The starting design is a 93-residue minibinder that lays its first two helices against a PadR family transcriptional regulator from Bradyrhizobium sp. Leo170. All structures and binding outcomes here are computed predictions, not laboratory measurements.

Target sequence: MDQIGQLEQMVMLAIQRLHPSAYGISLQKELKVRTGREYSVGTIYAVLDKIERKGFVKPKQGEATPERGGRAKIYFNLTAQGQAALQASLSAIDNLRANTRFAPVMS

Starting binder sequence: MTAAEAVIIAIQQLLFILEKYPNIADDQRPYILKNFLKDVRSKLDAAPEVSERDKRRVRRAAREVVDRLLRDREADARALLDGLRREVERILG

Backbone model:
């Protein structure tokens, strides 16, 4: 089972949240809203390339525009393999968190 | 990581987007190009070892390439961005 890095997990979750309209710019904005961190568009697409190479996402061409000969937007969807990998990764974290208790931090 | 390496990574990431996702270049191109300029500025601002003169030279070179890519959809993005990478190496290397 391939490991999913933290940013890869967040991008994959954002893809699921934004489905069916996840693309690089919307992913950047969603991550900023949800995590408070602003990743560059270049970083988002580098992560998308990594998870695409793992078979976890596929690009999908959006609605065509007449002006540009049929090109509008590229969206990203999780594959079935990507959904399974994401769920396995989150379940591993959930198993580690189970019955974990946090003591107050002494200052 | 040096300032040169960080800026070169941003250049390579932009080239990757423009070559791998032609439809995104048609639809979202101005935002992606502007975000690239913001990324370059941020990386230079995080590098106090780079002179203000060299930061200005790198930002100007990047803006000139972005302006060309905005004006001309048929511009050779690989040639322009490879040229920018070499200029950044000359200025910051």

On the binder's first helix, Gln13 rests on target Gly42, Phe16 on target Asp49, and Ile17 on target Val41 and Tyr45, while Lys20 pairs with target Glu52. In the following loop, binder Tyr21 lies against target Tyr45, Ile74 and Phe76. From the second helix, binder Tyr31 covers target Ile25, Lys29 and Val41, and binder Asn35 hydrogen-bonds to that valine's backbone.

Each mutant is made from, and compared with, the template: the best design so far, initially the starting design.

## Mutant 1: Tyr21Leu and Asp26Asn

With Tyr21Leu and Asp26Asn, computed binding goes down sharply. No reliable bound arrangement emerges, so the new contacts are unknown. Leucine removes the ring that meets target Tyr45, Ile74 and Phe76, and asparagine removes a negative charge beside target Arg68. Either loss could matter, and neither mutation is kept.

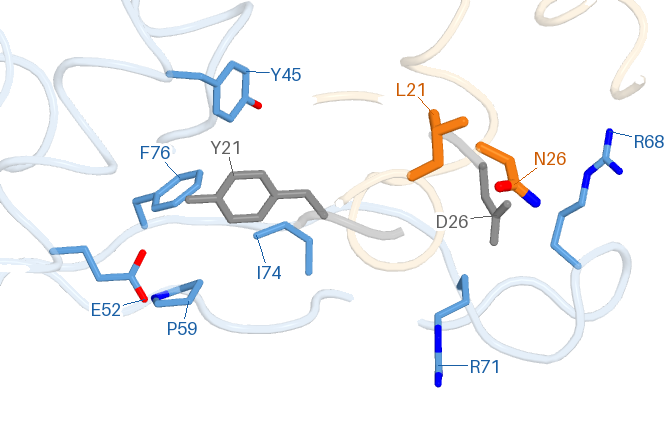
Tyr21Leu and Asp26Asn overlaid on the template's pose near target Tyr45, Arg68 and Phe76, with old side chains gray, new ones orange and target residues blue. The close-ups each come from a single predicted structure, whose polar contacts are dashed; the description keeps to bonds found in a majority of the models.

## Mutant 2: Phe16Met and Ile24Glu

Predicted affinity is higher with Phe16Met and Ile24Glu. Binder Met16 keeps the contact with target Asp49 and adds target Tyr45. Early in the second helix, an isoleucine that only grazes the target becomes a glutamate that touches target Tyr23 and forms a salt bridge with target Lys73. Binder Asp27 also gains a bridge to target Arg68. Better charge pairing is a plausible cause, though methionine may contribute. Both mutations enter the template.

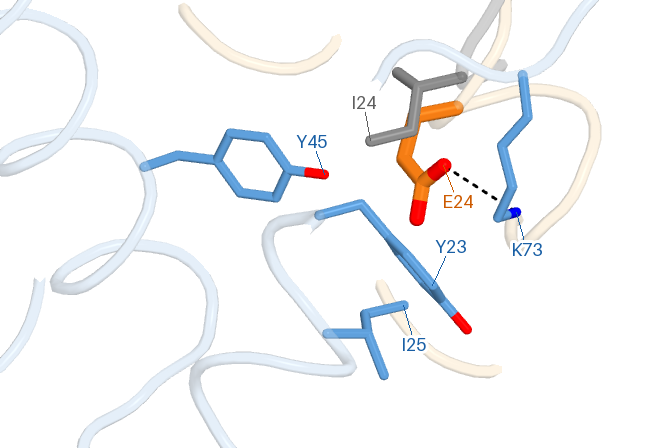
Ile24Glu with target Tyr23, Ile25, Tyr45 and Lys73.

## Mutant 3: Asp39Glu and Arg73Val

Asp39Glu with Arg73Val gives much lower predicted affinity. The longer acid on the second helix still hydrogen-bonds to target Ser40, and valine removes a binder loop's positive charge from near target Arg71. These contacts do not explain the drop. The template stays as it is.

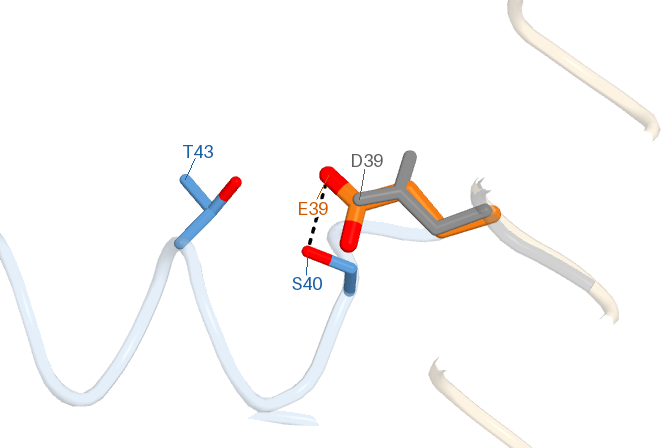
Asp39Glu beside target Ser40 and Thr43.

## Mutant 4: Ile17Leu and Gln28Arg

Computed binding falls steeply with Ile17Leu and Gln28Arg, and both are discarded. Leucine, which branches farther from the backbone, keeps target Tyr45 but loses target Val41. The new arginine still lies on target Ile25 but brings a positive charge close to target Lys73, and binder Asp27 loses its bridge to target Arg68. Poorer fit and repulsion may both play a part.

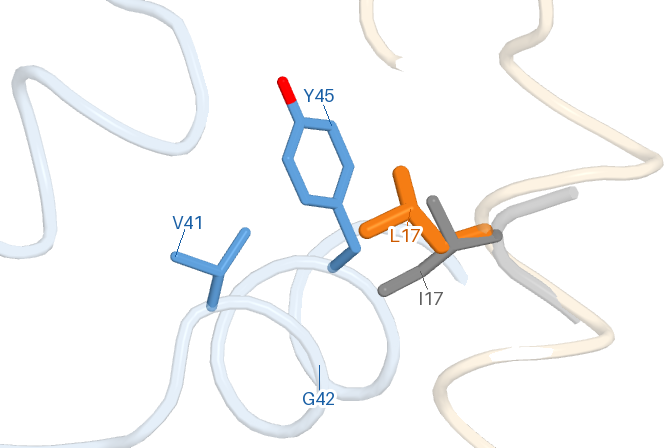
Ile17Leu with target Val41, Gly42 and Tyr45.

## Mutant 5: Gln13Ile and Glu24Leu

Gln13Ile and Glu24Leu leave predicted affinity far lower. Isoleucine sits on target Gly42 and Ala46, as glutamine does. Leucine, however, cannot pair with target Lys73 and only brushes the surface. Binder Met16 and Ile17 also lose contact with target Tyr45 and Val41, respectively. The missing salt bridge is one likely cost, and the template is unchanged.

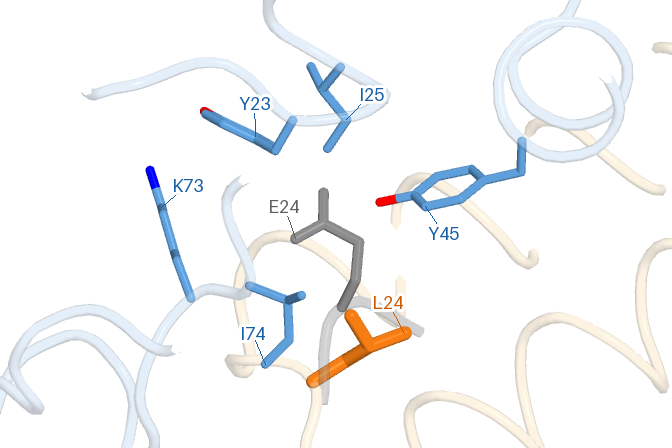
Glu24Leu near target Tyr23, Lys73 and Ile74.

## Mutant 6: Gln13His and Ile17Phe

After Gln13His and Ile17Phe, computed binding goes down a long way. Histidine adds a hydrogen bond to target Thr43, and phenylalanine retains target Val41 and Tyr45. Farther off, binder Glu24 leaves target Tyr23 and binder Asp26 loses its salt bridge to target Arg71. The bulky rings may shift how the binder sits, and neither is retained.

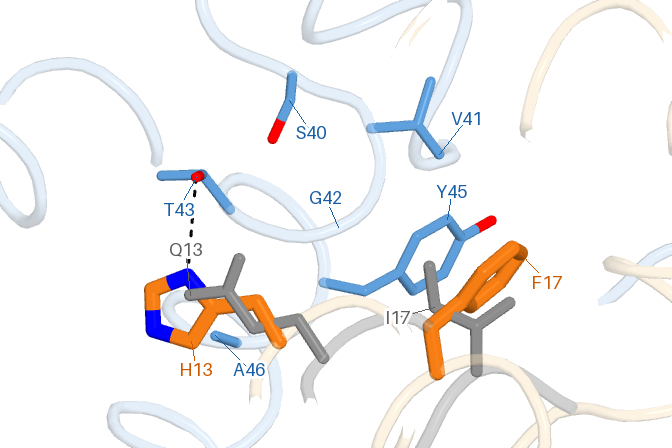
Gln13His and Ile17Phe with target Val41, Gly42, Thr43 and Tyr45.

## Mutant 7: Met16Asn and Tyr21Asn

Predicted affinity is much lower for Met16Asn with Tyr21Asn, so the template stands. The mutant cannot be placed on the target with confidence. Both original side chains lean on target Tyr45, and binder Tyr21 also meets target Phe76 and hydrogen-bonds to target Glu52. Short, polar asparagines probably cover this aromatic patch poorly.

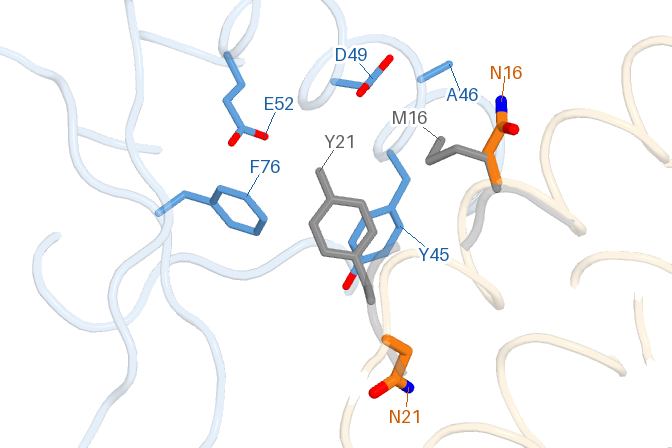
Met16Asn and Tyr21Asn superimposed on the template's pose, with target Tyr45, Asp49, Glu52 and Phe76.

## Mutant 8: Tyr21Leu and Glu24Asn

Combining Tyr21Leu with Glu24Asn sends computed binding far down, and neither carries forward. Again the binder's position is uncertain. The mutations remove the loop's aromatic ring and the charge that pairs with target Lys73. Every mutant lacking binder Tyr21 fares badly, which suggests that it matters, although it is never changed alone.

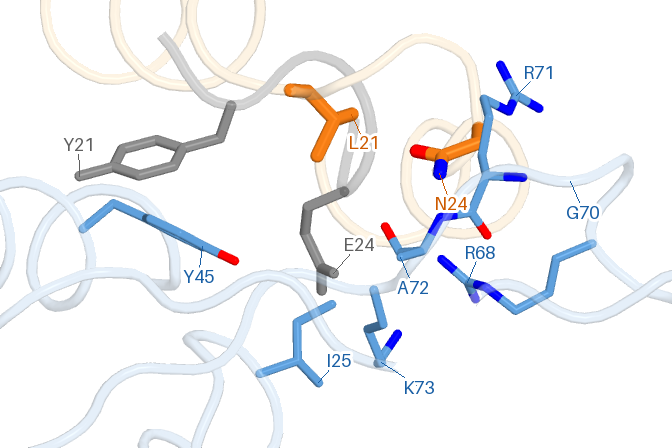
Tyr21Leu and Glu24Asn laid onto the template's pose near target Ile25, Tyr45 and Lys73.

## Mutant 9: Met16Glu and Lys38Asn

Met16Glu and Lys38Asn lower predicted affinity greatly. Glutamate gives up methionine's packing on target Tyr45 and puts an acid next to target Asp49. On the second helix, asparagine loses the salt bridge to target Glu38. Both changes appear to suit these acidic parts of the target poorly, and the template keeps its residues.

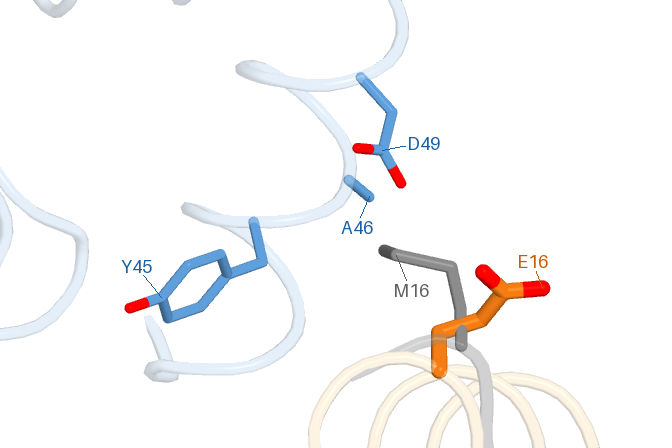
Met16Glu beside target Tyr45, Ala46 and Asp49.

## Mutant 10: Ile17Arg and Asn35Lys

Computed binding drops heavily with Ile17Arg and Asn35Lys, which are set aside. There is no dependable structure from which to read new contacts. In the template both positions touch target Val41, so long, positively charged side chains may be hard to accommodate around that nonpolar residue.

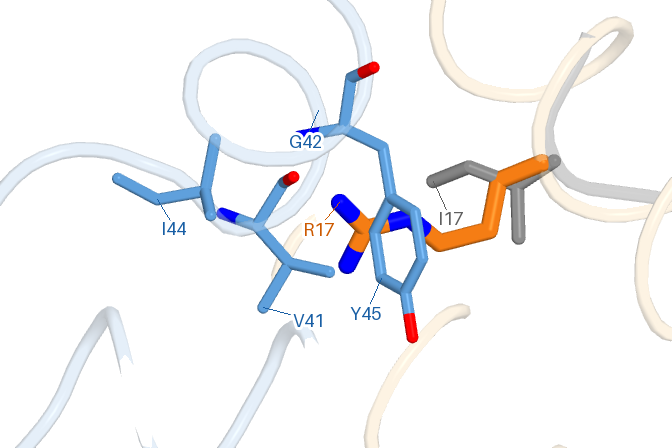
Ile17Arg overlaid on the template's pose, with target Val41, Gly42, Ile44 and Tyr45.

## Mutant 11: Gln13Phe and Asp27Asn

For Gln13Phe with Asp27Asn, predicted affinity is far lower. The modelled complex is too uncertain to interpret. Judging from the template, phenylalanine may crowd the target helix at Gly42 and Ala46, while neutral asparagine cannot keep the salt bridge to target Arg68. Neither is adopted.

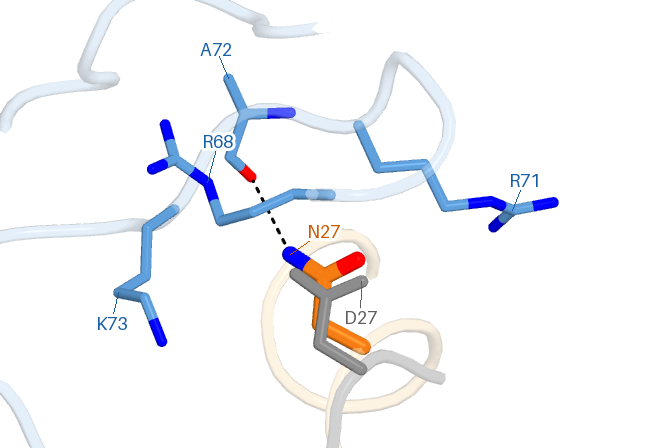
Asp27Asn with target Arg68, Arg71, Ala72 and Lys73.

## Mutant 12: Met16Leu and Glu24Arg

Met16Leu and Glu24Arg bring computed binding down. Leucine touches target Asp49 but no longer target Tyr45. Arginine forfeits the bridge to target Lys73, instead hydrogen-bonding to target Tyr45 and lying against it and target Ile74. Those contacts may partly offset the charge reversal, but the template remains ahead.

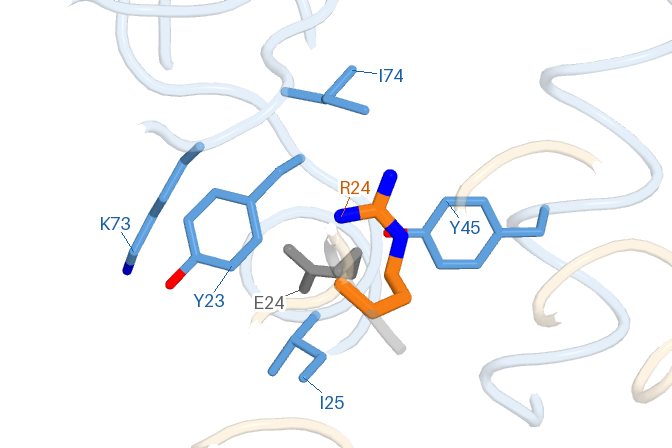
Glu24Arg among target Tyr23, Tyr45, Lys73 and Ile74.

## Mutant 13: Gln28Glu and Asn35Asp

With Gln28Glu and Asn35Asp, computed binding goes up. Each swaps a second-helix amide for an acid of nearly the same shape. Binder Glu28 stays on target Ile25 and gains a salt bridge to target Lys73. Binder Asp35 keeps the backbone hydrogen bond to target Val41, adds one to target Gln28 and touches target Ser40. Adding polar contacts while preserving fit probably helps, though the two contributions cannot be separated. This mutant becomes the template.

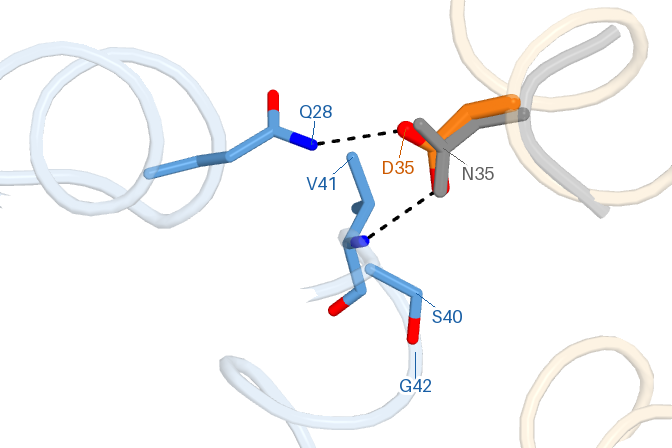
Asn35Asp with target Gln28, Ser40, Val41 and Gly42.

## Mutant 14: Asp26Leu and Asp35Thr

Predicted affinity is sharply lower after Asp26Leu and Asp35Thr. Leucine still touches target Arg71 but cannot pair with its charge. Threonine holds the backbone bond to target Val41 but loses the bond to target Gln28. Binder Glu24 also loses its bridge to target Lys73. New packing elsewhere apparently cannot replace these polar links, and both mutations are dropped.

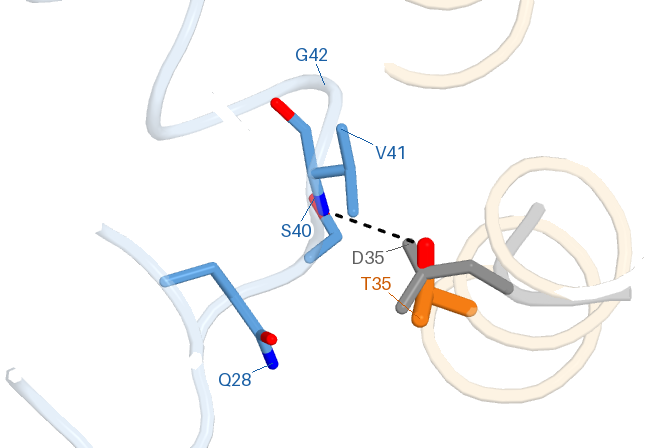
Asp35Thr near target Gln28, Ser40 and Val41.

## Mutant 15: Ile9Thr and Arg85Ile

Ile9Thr and Arg85Ile leave computed binding essentially unchanged. The positions lie on the binder's first and fourth helices, and neither makes lasting contact with the target before or after, which probably explains the tolerance. The template is kept without them.

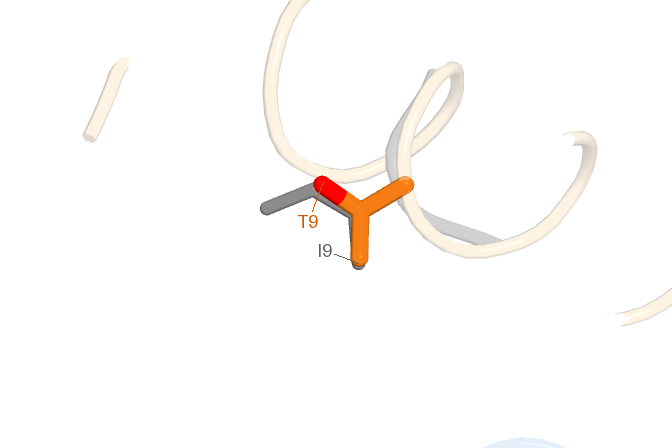
Ile9Thr, with no target residue near enough to show.

## Mutant 16: Gln13Asn and Asp35Glu

Gln13Asn with Asp35Glu yields lower predicted affinity. The shorter asparagine reaches target Gly42 but not target Ala46. The longer glutamate keeps the hydrogen bond to target Gln28 but loses the one to the backbone of target Val41, and binder Tyr31 comes off target Lys29 and Val41. Side-chain length seems to matter at one or both positions, and neither change is kept.

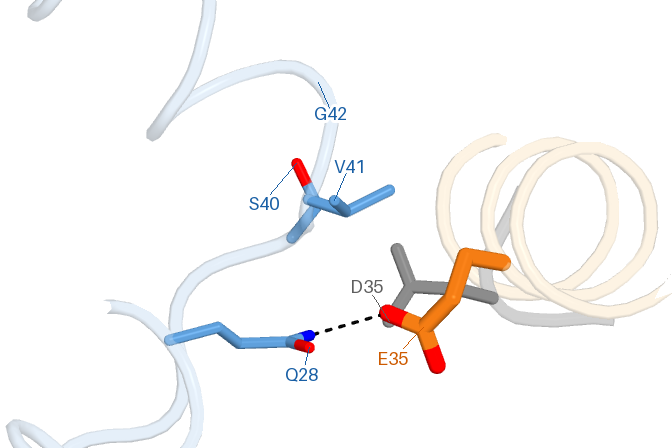
Asp35Glu beside target Gln28, Ser40 and Val41.

## The final design and what the target favors

The best design overall is mutant 13, which carries Phe16Met, Ile24Glu, Gln28Glu and Asn35Asp. Its predicted affinity is higher than the starting design's, and its interface is modelled with confidence.

Final binder sequence: MTAAEAVIIAIQQLLMILEKYPNEADDERPYILKDFLKDVRSKLDAAPEVSERDKRRVRRAAREVVDRLLRDREADARALLDGLRREVERILG

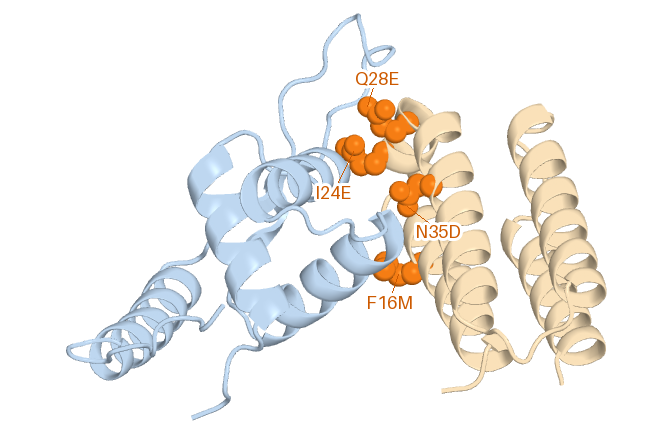
The whole final complex, with the target pale blue, the binder pale orange and side chains that differ from the start as orange spheres.

Because mutations come in pairs, preferences at single positions are inferences. The predictions favor nonpolar and aromatic cover for target Ile25, Val41, Tyr45 and Phe76, supplied by binder Met16, Ile17, Tyr21 and Tyr31. They also favor acids at binder positions 24, 26, 27 and 28, facing the target's basic loop of Arg68, Arg71 and Lys73. Binder Asp35 is well sized to bond with both target Gln28 and the target Val41 backbone, binder Gln13 fits over target Gly42 and Ala46, and binder Lys20, never varied, pairs with target Asp49 and Glu52.

The predictions argue against bulky rings at binder positions 13 and 17, replacing binder Tyr21, and neutralizing the acidic cluster. They favor matching charge locally, which means avoiding an acid beside target Asp49 and positive side chains near target Lys73 or Val41.